Substitutions in an antibody Fv against 8-oxo-dGTP diphosphatase

The target is an 8-oxo-dGTP diphosphatase from the Parcubacteria group, with this sequence: MTNKLSYIGTKAIICDGDKILITQEPLTFIGGGKWELPGGKLSEGEEQTPLEESLRREIEEELGKNIRVKIENVVDIVRRPWNKPGAQANLVFLATFRCTYISGDITLSDENHAFAWVTKDELKNYEFISGYLPVLENFFEKTK

The starting design pairs a heavy and a light variable domain: VH: QVQLVQSGAEVKKPGESVKVSCKASGYDFTDYAIHWVRQAPGQGLEWMGWIIPYNGETQYNEKFKGRVTITADKSTSTAYMELSSLRSEDTAVYYCARSKTYMDYWGQGTTVTVSS VL: DIQMTQSPSSLSASVGDRVTITCKASQNIHQPLAWYQQKPGKAPKLLISSASTLQSGVPSRFSGSGSGTDFTLTISSLQPEDFATYFCQQTFPTRNTFGQGTKVEIK

Predicted starting complex, target first:
Amino acid sequence: MTNKLSYIGTKAIICDGDKILITQEPLTFIGGGKWELPGGKLSEGEEQTPLEESLRREIEEELGKNIRVKIENVVDIVRRPWNKPGAQANLVFLATFRCTYISGDITLSDENHAFAWVTKDELKNYEFISGYLPVLENFFEKTK
Amino acid sequence: QVQLVQSGAEVKKPGESVKVSCKASGYDFTDYAIHWVRQAPGQGLEWMGWIIPYNGETQYNEKFKGRVTITADKSTSTAYMELSSLRSEDTAVYYCARSKTYMDYWGQGTTVTVSS
Amino acid sequence: DIQMTQSPSSLSASVGDRVTITCKASQNIHQPLAWYQQKPGKAPKLLISSASTLQSGVPSRFSGSGSGTDFTLTISSLQPEDFATYFCQQTFPTRNTFGQGTKVEIK
């Protein structure tokens, strides 16, 4: 019997009223310019790091140091294929946190093509990486 | 360090095809898209399409669909653009450029002249 | 398709002048707008990414602003090496459109 190997990481559903923040992957990533959530895989050395700290690092790296969010609780998992050539695993699990936007401007890193604040009804206007849309639809359903 | 080196100038007749190469070095070829952009004499920049080398996915400007094919060879870190059924208005300098988000490094350009 | 309308098409200016070039998108493109400089016989050079992020090695007299549909490139004090053609380019969501270009000439 052989255990399944997976990457792990964190993602944030950052809420501001009835809107959430979504981000667009660069063309060269597995998503090819499709939409997802801020966050990413754990970095080397984060094996014992609390997941909230890893998520805060990702938020600062991707959205800049001026945005302030409250990281709350894990609400779901994004589970999706990982098909990058040379990868050791073909699956990734992303613990997905509810977060609240507090203040500050977003300064995107080169790891993101664009961002948007969207309502539940606007999700249909965006093409998401596999696994994200069901999680977001469930989130809106449970939080009204 | 990052370099995109394109194949040399081409002179073609109407109705022929041209294939321009773009050899990348100094970075991981599969981490960036390759775009093709052309510029007719005295004119602006015109985006032709892109390829994502790691999976071969492409997107083309509708103006060129049916005539343009963009490919990549990961083993040689080389992208190609082939334009078929050439016309005199296809006379231009053809550039490749890499992009993760924006076109930060460009090839030197390849002049393609289409004349009878 | 998203159209990018760049203004003006050309301008004449003196060294030391403040120069402003605008691009208008036909629909909301959020942030992915770049500005390029091109000198005759050369490939374009990326100046500004994400509407306002200055690229490494680009002089601080260059700045960009805007989001959504209206974008501006500013050269605060024009230098002799800045005489060139400038292009904006949108890349939202994945398709690309260049503005028609603005030629900046010495007066």
């Amino acid at each position: 019997m052989t255990n399944k190997l997976s990457y792990i990481g964190t993602k944030a559903i950052i809420c501001d009223g009835d809107k959430i923040l979504i981000t667009q992957e660069p063309l060269t990533f597995i998503g090819g310019g499709k939409w997802e959530l801020p966050g990413g895989k754990l970095s080397e050395g984060e094996e014992q790091t609390p997941l909230e700290e890893s998520l805060r690092r990702e938020i600062e790296e991707e959205l800049g140091k001026n945005i302030r969010v409250k990281i709350e609780n894990v609400v779901d998992i994004v589970r999706r294929p990982w098909n990058k050539p040379g990868a050791q695993a073909n699956l990734v699990f992303l613990a997905t946190f509810r977060c609240t936007y507090i203040s500050g401007d977003i300064t995107l890193s080169d790891e993101n093509h664009a961002f948007a604040w969207v309502t539940k009804d606007e999700l249909k206007n965006y093409e998401f990486i596999s696994g994200y849309l069901p999680v977001l639809e469930n989130f809106f359903e449970k939080t009204k | 360090q990052v370099q995109l080196v394109q194949s040399g100038a081409e002179v073609k007749k109407p109705g022929e095809s041209v294939k321009v190469s773009c050899k990348a070095s100094g970075y991981d070829f599969t981490d960036y898209a390759i775009h093709w952009v052309r510029q007719a004499p005295g004119q602006g920049l015109e985006w032709m399409g892109w390829i994502i080398p790691y999976n071969g996915e492409t997107q083309y400007n509708e103006k060129f669909k049916g005539r343009v094919t963009i490919t990549a060879d990961k083993s040689t870190s080389t992208a190609y653009m082939e334009l078929s059924s050439l016309r005199s208005e296809d006379t231009a300098v053809y550039y490749c450029a890499r992009s993760k988000t924006y076109m930060d490094y460009w090839g030197q350009g390849t002049t393609v002249t289409v004349s009878s | 398709d998203i159209q990018m309308t760049q203004s003006p098409s050309s301008l004449s200016a003196s060294v030391g002048d403040r120069v402003t070039i605008t691009c208008k998108a036909s629909q909301n493109i959020h942030q992915p707008l770049a500005w390029y400089q091109q000198k005759p016989g050369k490939a374009p050079k990326l100046l500004i990414s994400s509407a306002s992020t200055l690229q490494s090695g680009v002089p601080s007299r260059f700045s960009g602003s805007g989001s959504g549909t209206d974008f501006t490139l500013t050269i605060s004090s024009l230098q002799p090496e800045d005489f060139a053609t400038y292009f904006c380019q949108q890349t939202f969501p994945t398709r690309n459109t260049f503005g028609q270009g603005t030629k900046v000439e010495i007066k």

All structures and outcomes here come from computation, and none from experiment. Binder residues carry H: for the heavy chain or L: for the light chain, and target residues have no prefix. Numbering is sequential along each chain.

The design sits on target loops and their neighbouring strands. In the heavy chain, the H:Asp31 backbone hydrogen-bonds to Thr28, H:Trp50 rests on Leu27, H:Tyr54 on Ile30 and Pro85, and H:Lys100 on Phe29. In CDR-L1, L:Gln31 lies against Phe115 and hydrogen-bonds to its backbone, while L:Pro32 meets His113 and Ala114. In CDR-L3, the backbones of L:Thr91 and L:Pro93 bond to His113 and Gln24 respectively, L:Phe92 contacts Trp35, and L:Thr94 contacts Leu27 and Gly33. Each mutant is made from, and compared with, the best design so far, called the reference.

1. The predicted consequence of H:A33S with H:T101A is greatly weakened binding. In the reference, H:Ala33 grazes Leu27 and Thr28, and H:Thr101 in CDR-H3 grazes Pro26, Asp110, Asn112 and His113. One site gains a hydroxyl, the other loses one, and the mutant cannot be placed reliably on the target. Such light contacts do not explain so large a loss, and the starting design remains the reference.

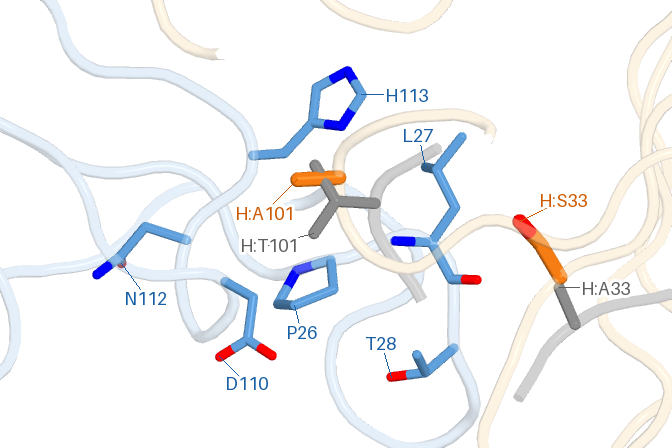
H:T101A and H:A33S are shown with old side chains in gray, new ones in orange, and target residues including Leu27, Thr28 and His113 in blue. Throughout, dashed lines are the polar contacts of just the one model drawn; the description keeps to bonds found in a majority of the models.

2. With H:Y54L and H:K100E, modelled binding worsens sharply. Leucine removes the CDR-H2 ring that covers Ile30 and Pro85, and glutamate reverses the charge of the residue lying on Phe29. No dependable pose emerges. Repulsion from nearby Asp110 is plausible, although the two effects cannot be separated, and neither substitution is kept.

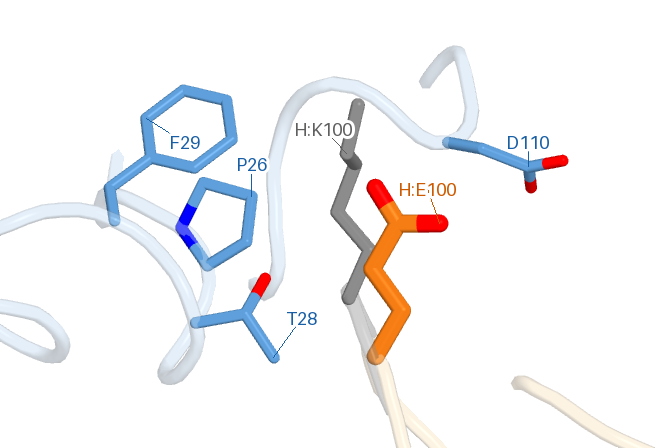
H:K100E is shown beside Pro26, Thr28, Phe29 and Asp110.

3. In the mutant carrying H:A33Y, L:F92R and L:P93D, predicted binding is greatly diminished. A bulky ring replaces the methyl near Leu27 and Thr28, a charged side chain replaces the aromatic partner of Trp35, and the proline whose backbone bonds to Gln24 is lost. Proline restricts backbone rotation, so removing it may loosen CDR-L3. Any of these could explain why the mutant finds no convincing placement, and all are dropped.

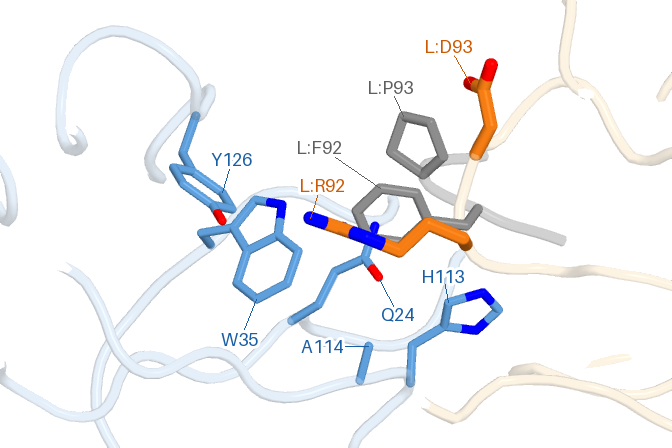
L:F92R and L:P93D are laid onto the reference pose near Gln24, Trp35 and His113.

4. As far as binding the target goes, the combination of H:D31E, H:S99R and H:K100R is predicted to be strongly detrimental. The original residues gather at one target loop: H:Asp31 bonds to Thr28, H:Ser99 brushes it, and H:Lys100 lies on Phe29. Every replacement is larger, which suggests crowding, but the mutant's pose is too uncertain to confirm this. The reference stands.

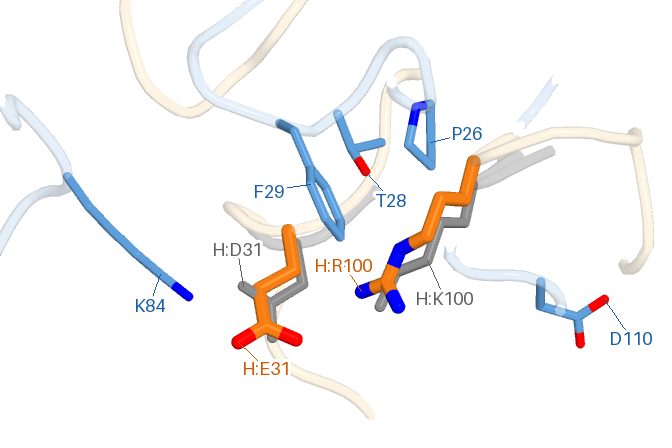
H:K100R and H:D31E are overlaid on the reference pose with Thr28, Phe29, Lys84 and Asp110.

5. Here is what L:P32Q does to this binder: it lowers predicted affinity steeply. Proline fits its compact ring against His113 and Ala114, whereas the glutamine mutant has no well-defined pose. Because this substitution comes alone, the loss belongs to this position. A long polar side chain probably suits the spot poorly, and proline stays.

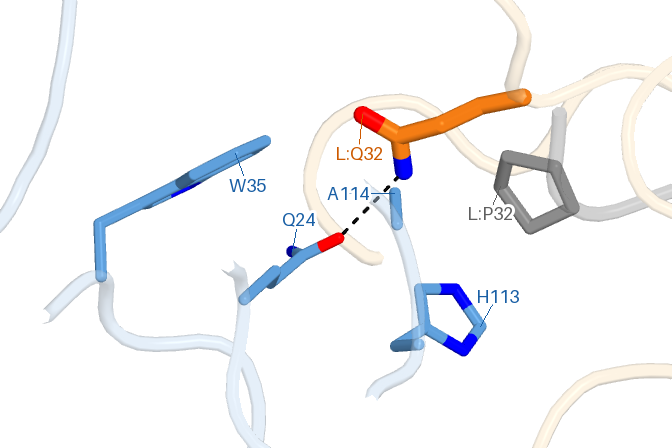
L:P32Q is shown with Gln24, Trp35, His113 and Ala114.

6. Taken together, H:D31N, L:F92Y and L:P93A appear to disfavor binding heavily in the model. The original residues bond to Thr28, contact Trp35 and bond to Gln24, respectively. Both hydrogen bonds use the binder's backbone and could in principle survive, yet no reliable complex forms. An added hydroxyl beside Trp35 or a more flexible CDR-L3 might be responsible. The set is discarded.

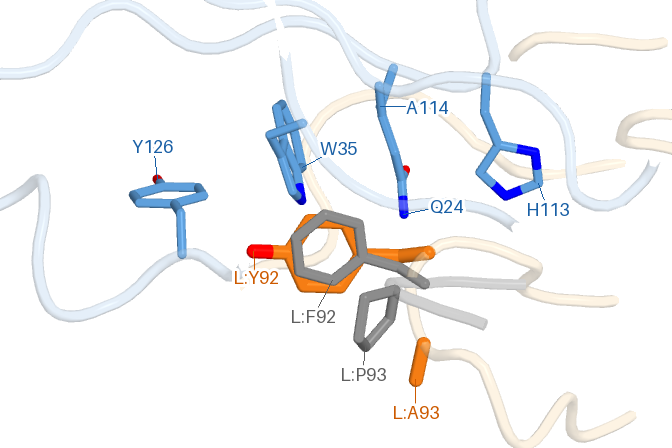
L:F92Y and L:P93A are superimposed on the reference pose beside Gln24, Trp35 and Ala114.

7. The computed consequence of H:T30L, H:D31L and H:Y32S is roughly preserved binding. H:Leu30, like the threonine before it, has no lasting contact. H:Leu31 loses the backbone bond to Thr28 and only skims Thr28 and Phe29, while H:Ser32 gives up the tyrosine's faint touch on Thr28. Elsewhere, H:Tyr54 gains a hydrogen bond to the Asn83 backbone, which may compensate. This stretch of CDR-H1 seems tolerant, but the reference is unchanged.

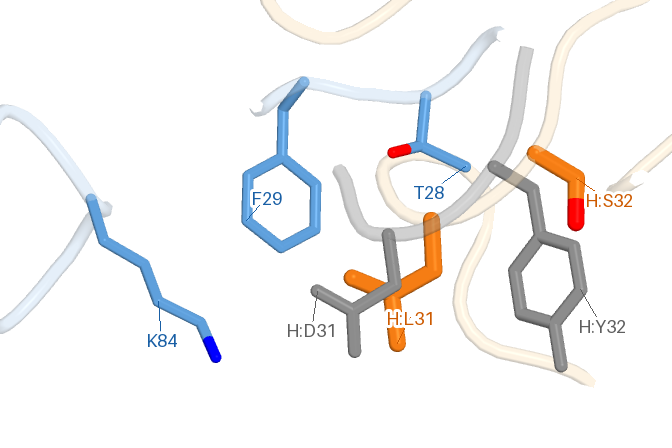
H:D31L and H:Y32S are shown near Thr28, Phe29 and Lys84.

8. With L:P32L and L:P93S, predicted binding worsens greatly. Both substitutions remove a proline, one seated on His113 and Ala114 and the other bonded through its backbone to Gln24. The mutant has no trustworthy pose and is set aside. Leucine may be too large for its site, or serine may leave CDR-L3 too mobile.

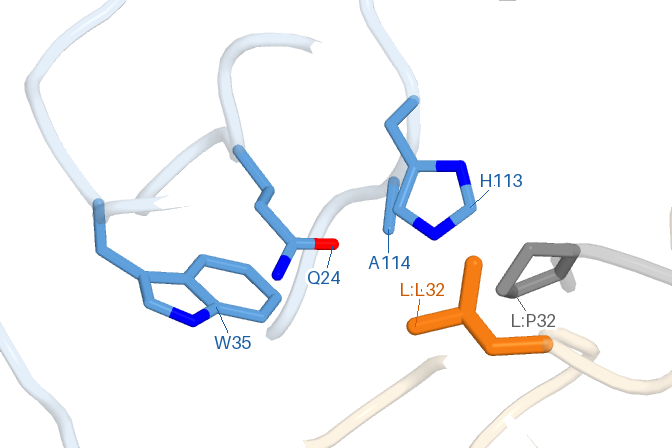
L:P32L is shown among Gln24, Trp35, His113 and Ala114.

9. In mutant L:T91S, predicted binding is enhanced. Serine keeps the backbone hydrogen bond to His113 and also bonds to it through the side chain. Without threonine's methyl group, the hydroxyl may turn more freely toward the histidine. Across the interface, H:Lys100 gains contact with Thr28 and a salt bridge to Asp110. This mutant becomes the reference.

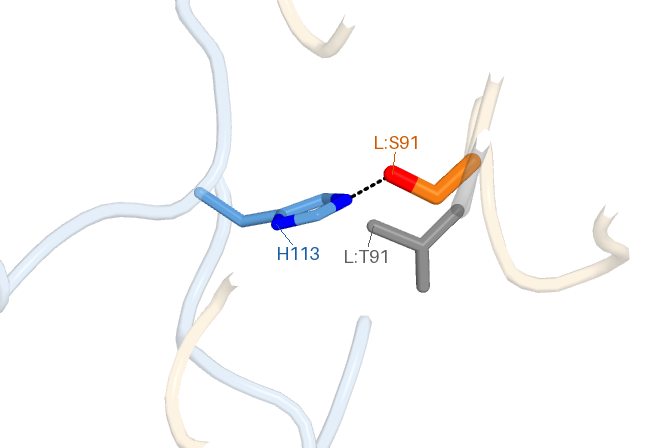
L:T91S is shown next to His113.

10. For binding the target, H:K100D with L:Q31R is computed to be highly detrimental. Aspartate puts a negative charge where lysine pairs with Asp110 and leans on Thr28. Arginine replaces the glutamine that lies on Phe115 and bonds to its backbone. Either change could account for the lack of a credible pose, and neither is carried forward.

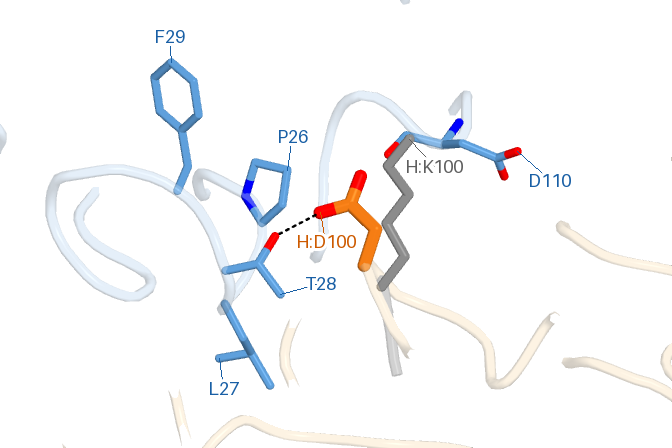
H:K100D is shown with Pro26, Leu27, Thr28, Phe29 and Asp110.

11. Here is what H:T101S and L:H30L do: they raise predicted affinity. H:Thr101 rests on Pro26 in the reference, whereas the smaller serine lies against His113 and hydrogen-bonds to it. L:Leu30 trades the histidine's packing on Ala116 for glancing contacts with Trp35 and Ala114 through Ala116. H:Tyr54 also bonds to the Asn83 backbone, and H:Lys100 forms a backbone-to-backbone bond with Leu27. The His113 bond is an attractive explanation, but neither substitution is tested alone. Both enter the reference.

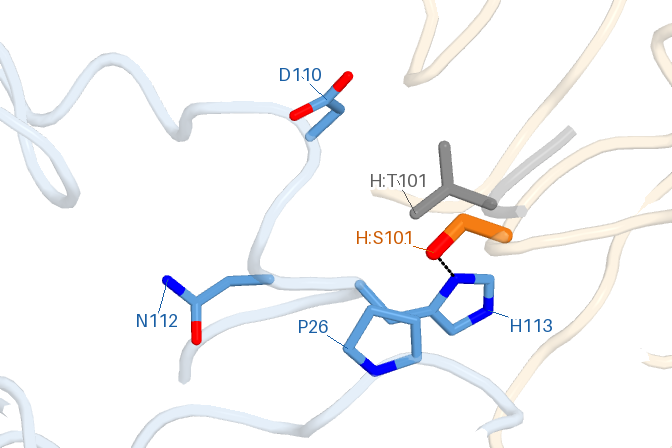
H:T101S is shown beside Pro26, Asp110, Asn112 and His113.

12. Taken as a group, H:G56D, L:T53N and L:T94F appear binding-neutral in the model. H:Asp56, like the glycine, makes no steady contact, while L:Asn53 in CDR-L2 gains a hydrogen bond to the Leu108 backbone. L:Phe94 settles onto Gln24, Leu27 and Gly33, which threonine now only brushes, and the L:Pro93 backbone bonds to His113. However, H:Tyr54 loses its Asn83 bond, and H:Lys100 loses its Leu27 bond and Thr28 packing. Gains and losses may cancel, and the reference stays as it is.

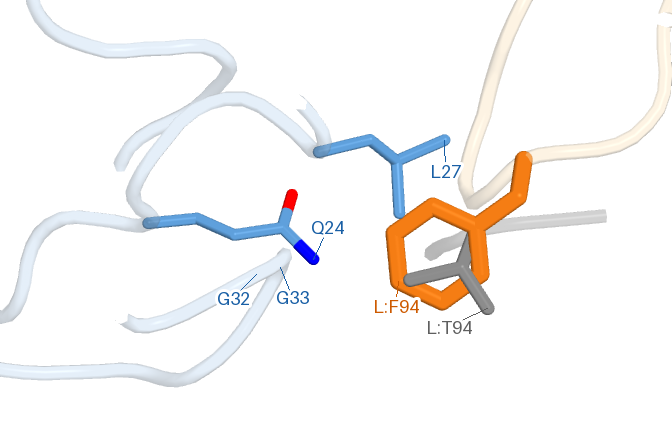
L:T94F is shown with Gln24, Leu27, Gly32 and Gly33.

13. The predicted consequence of H:Y54H, L:P32V and L:T94F is strengthened binding. The L:Phe94 ring spreads over Gln24, Leu27, Gly33 and His113, replacing threonine's faint contacts. L:Val32, small and nonpolar like proline, keeps the contact with His113 and Ala114. L:Leu30 closes onto Trp35, and the L:Pro93 backbone bonds to His113. The heavy chain gives ground: H:His54 merely grazes Thr28 where tyrosine engages Phe29, Asn83 and Pro85, H:Lys100 loses its Leu27 bond and Thr28 packing, and H:Tyr102 eases off His113. Better light-chain packing may outweigh these losses, though no single substitution can claim the gain. This mutant is the new reference.

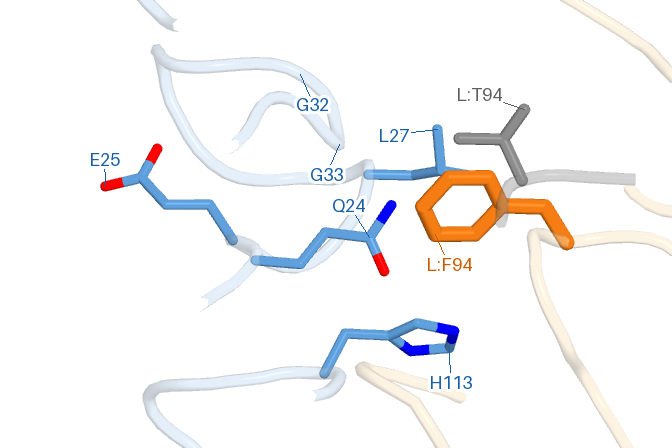
L:T94F is shown amid Gln24, Leu27, Gly33 and His113.

14. With H:H54M, L:Q31E and L:S50E, modelled binding worsens severely. The Fv adopts a different pose. L:Glu31 leaves Phe115 to contact Pro81 and bond to Ser130, L:Glu50 exchanges serine's light touch on Leu108 for a salt bridge with Arg80, and H:Met54 loses even the brush with Thr28. Glutamate lacks glutamine's amide donor, which might undo the Phe115 bond. A new salt bridge need not mean a better complex, and the mutant is rejected.

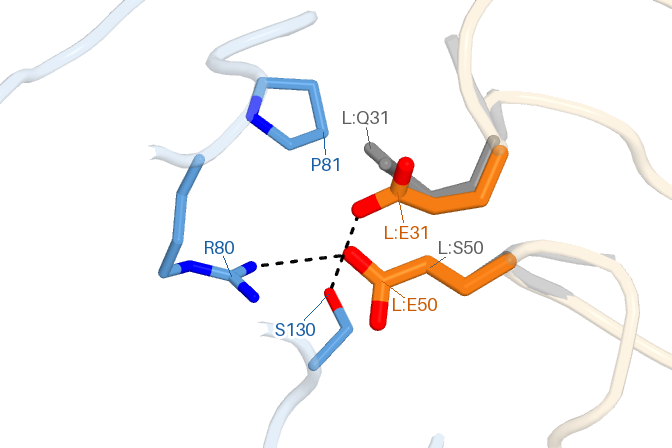
L:Q31E and L:S50E are shown near Arg80, Pro81 and Ser130, with the reference binder laid onto the new pose.

15. In the mutant with L:S91G and L:F94I, predicted binding is diminished. Glycine retains the backbone bond to His113, but isoleucine reaches only Leu27, giving up the ring's contacts with Gln24, Gly33 and His113. H:Lys100 also comes away from Phe29. Reduced coverage is a likely cause, though glycine's flexibility may contribute. The reference is retained.

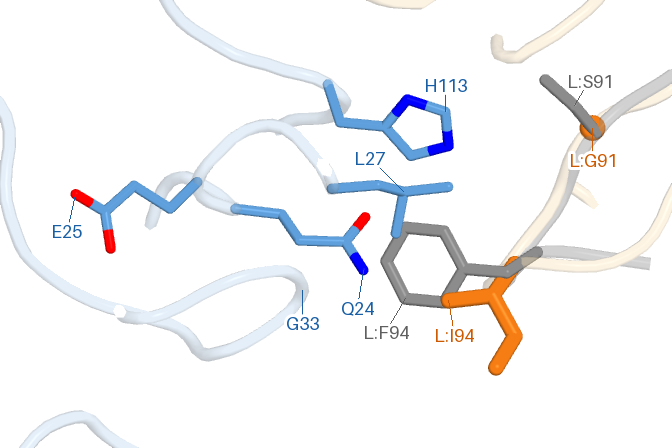
L:F94I and L:S91G are shown with Gln24, Leu27, Gly33 and His113.

16. As far as binding goes, H:Y102N with L:V32I is predicted to be very detrimental. L:Ile32 still meets His113 and Ala114, while H:Asn102 loses the tyrosine's slight contact with His113. Their neighbours shift: H:Ser101 abandons His113 for bonds to the Asp110 and Asn112 backbones, and L:Phe92 leaves Trp35. The tyrosine may brace CDR-H3, or the larger isoleucine may nudge the interface out of register. Neither substitution is kept.

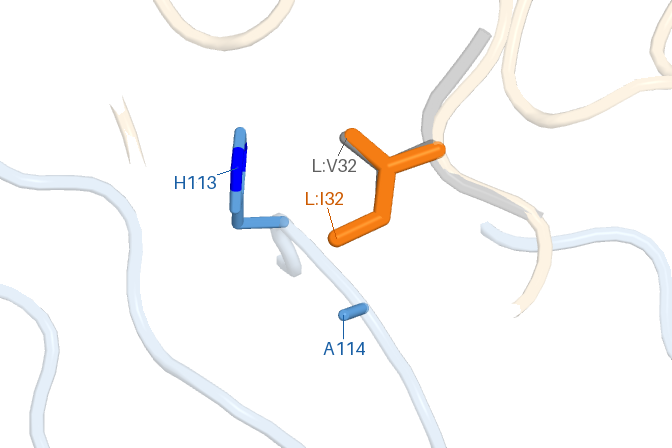
L:V32I is shown against His113 and Ala114.

The best design overall is mutant 13, which carries H:Y54H, H:T101S, L:H30L, L:P32V, L:T91S and L:T94F. It is predicted to bind far better than the starting design, and its interface is modelled with confidence.

Its sequence is: VH: QVQLVQSGAEVKKPGESVKVSCKASGYDFTDYAIHWVRQAPGQGLEWMGWIIPHNGETQYNEKFKGRVTITADKSTSTAYMELSSLRSEDTAVYYCARSKSYMDYWGQGTTVTVSS VL: DIQMTQSPSSLSASVGDRVTITCKASQNILQVLAWYQQKPGKAPKLLISSASTLQSGVPSRFSGSGSGTDFTLTISSLQPEDFATYFCQQSFPFRNTFGQGTKVEIK

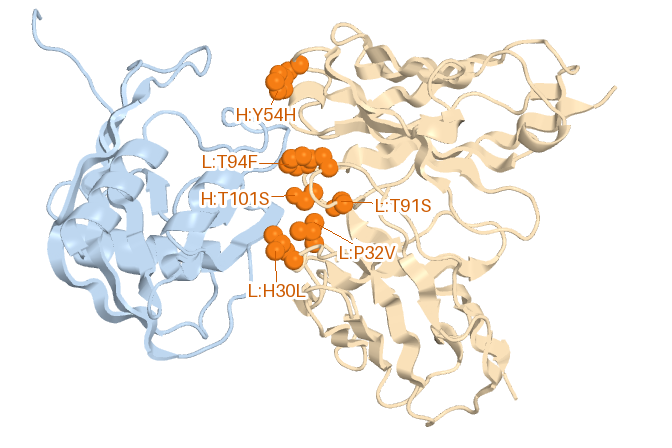
The whole final complex is shown with the target in pale blue, the binder in pale orange, and side chains that differ from the start as orange spheres.

The predictions favor a binder that surrounds His113. Small hydroxyl side chains suit H:Ser101 and L:Ser91, although only L:T91S is shown to help by itself. In the final model, H:Ser101 bonds to His113 through its side chain, while L:Ser91 and L:Pro93 do so through their backbones. Around this centre, the target appears to prefer nonpolar packing: compact L:Val32 on His113 and Ala114, aromatic L:Phe94 and H:Trp50 on Leu27, and L:Phe92 and L:Leu30 on Trp35. The neutral amide of L:Gln31 holds the Phe115 backbone. H:Lys100 lays its long side chain on Pro26 and Phe29, though its Asp110 salt bridge does not persist in the final model.

The clearest thing to avoid is a long polar side chain in place of L:Val32. With less certainty, since these substitutions come in groups, the predictions also disfavor an acid in place of H:Lys100, a charge in place of L:Gln31, and the loss of L:Pro93 or of the rings of L:Phe94 and H:Tyr102. There appears to be more freedom from H:Thr30 through H:Tyr32, where quite different side chains leave predicted binding about the same.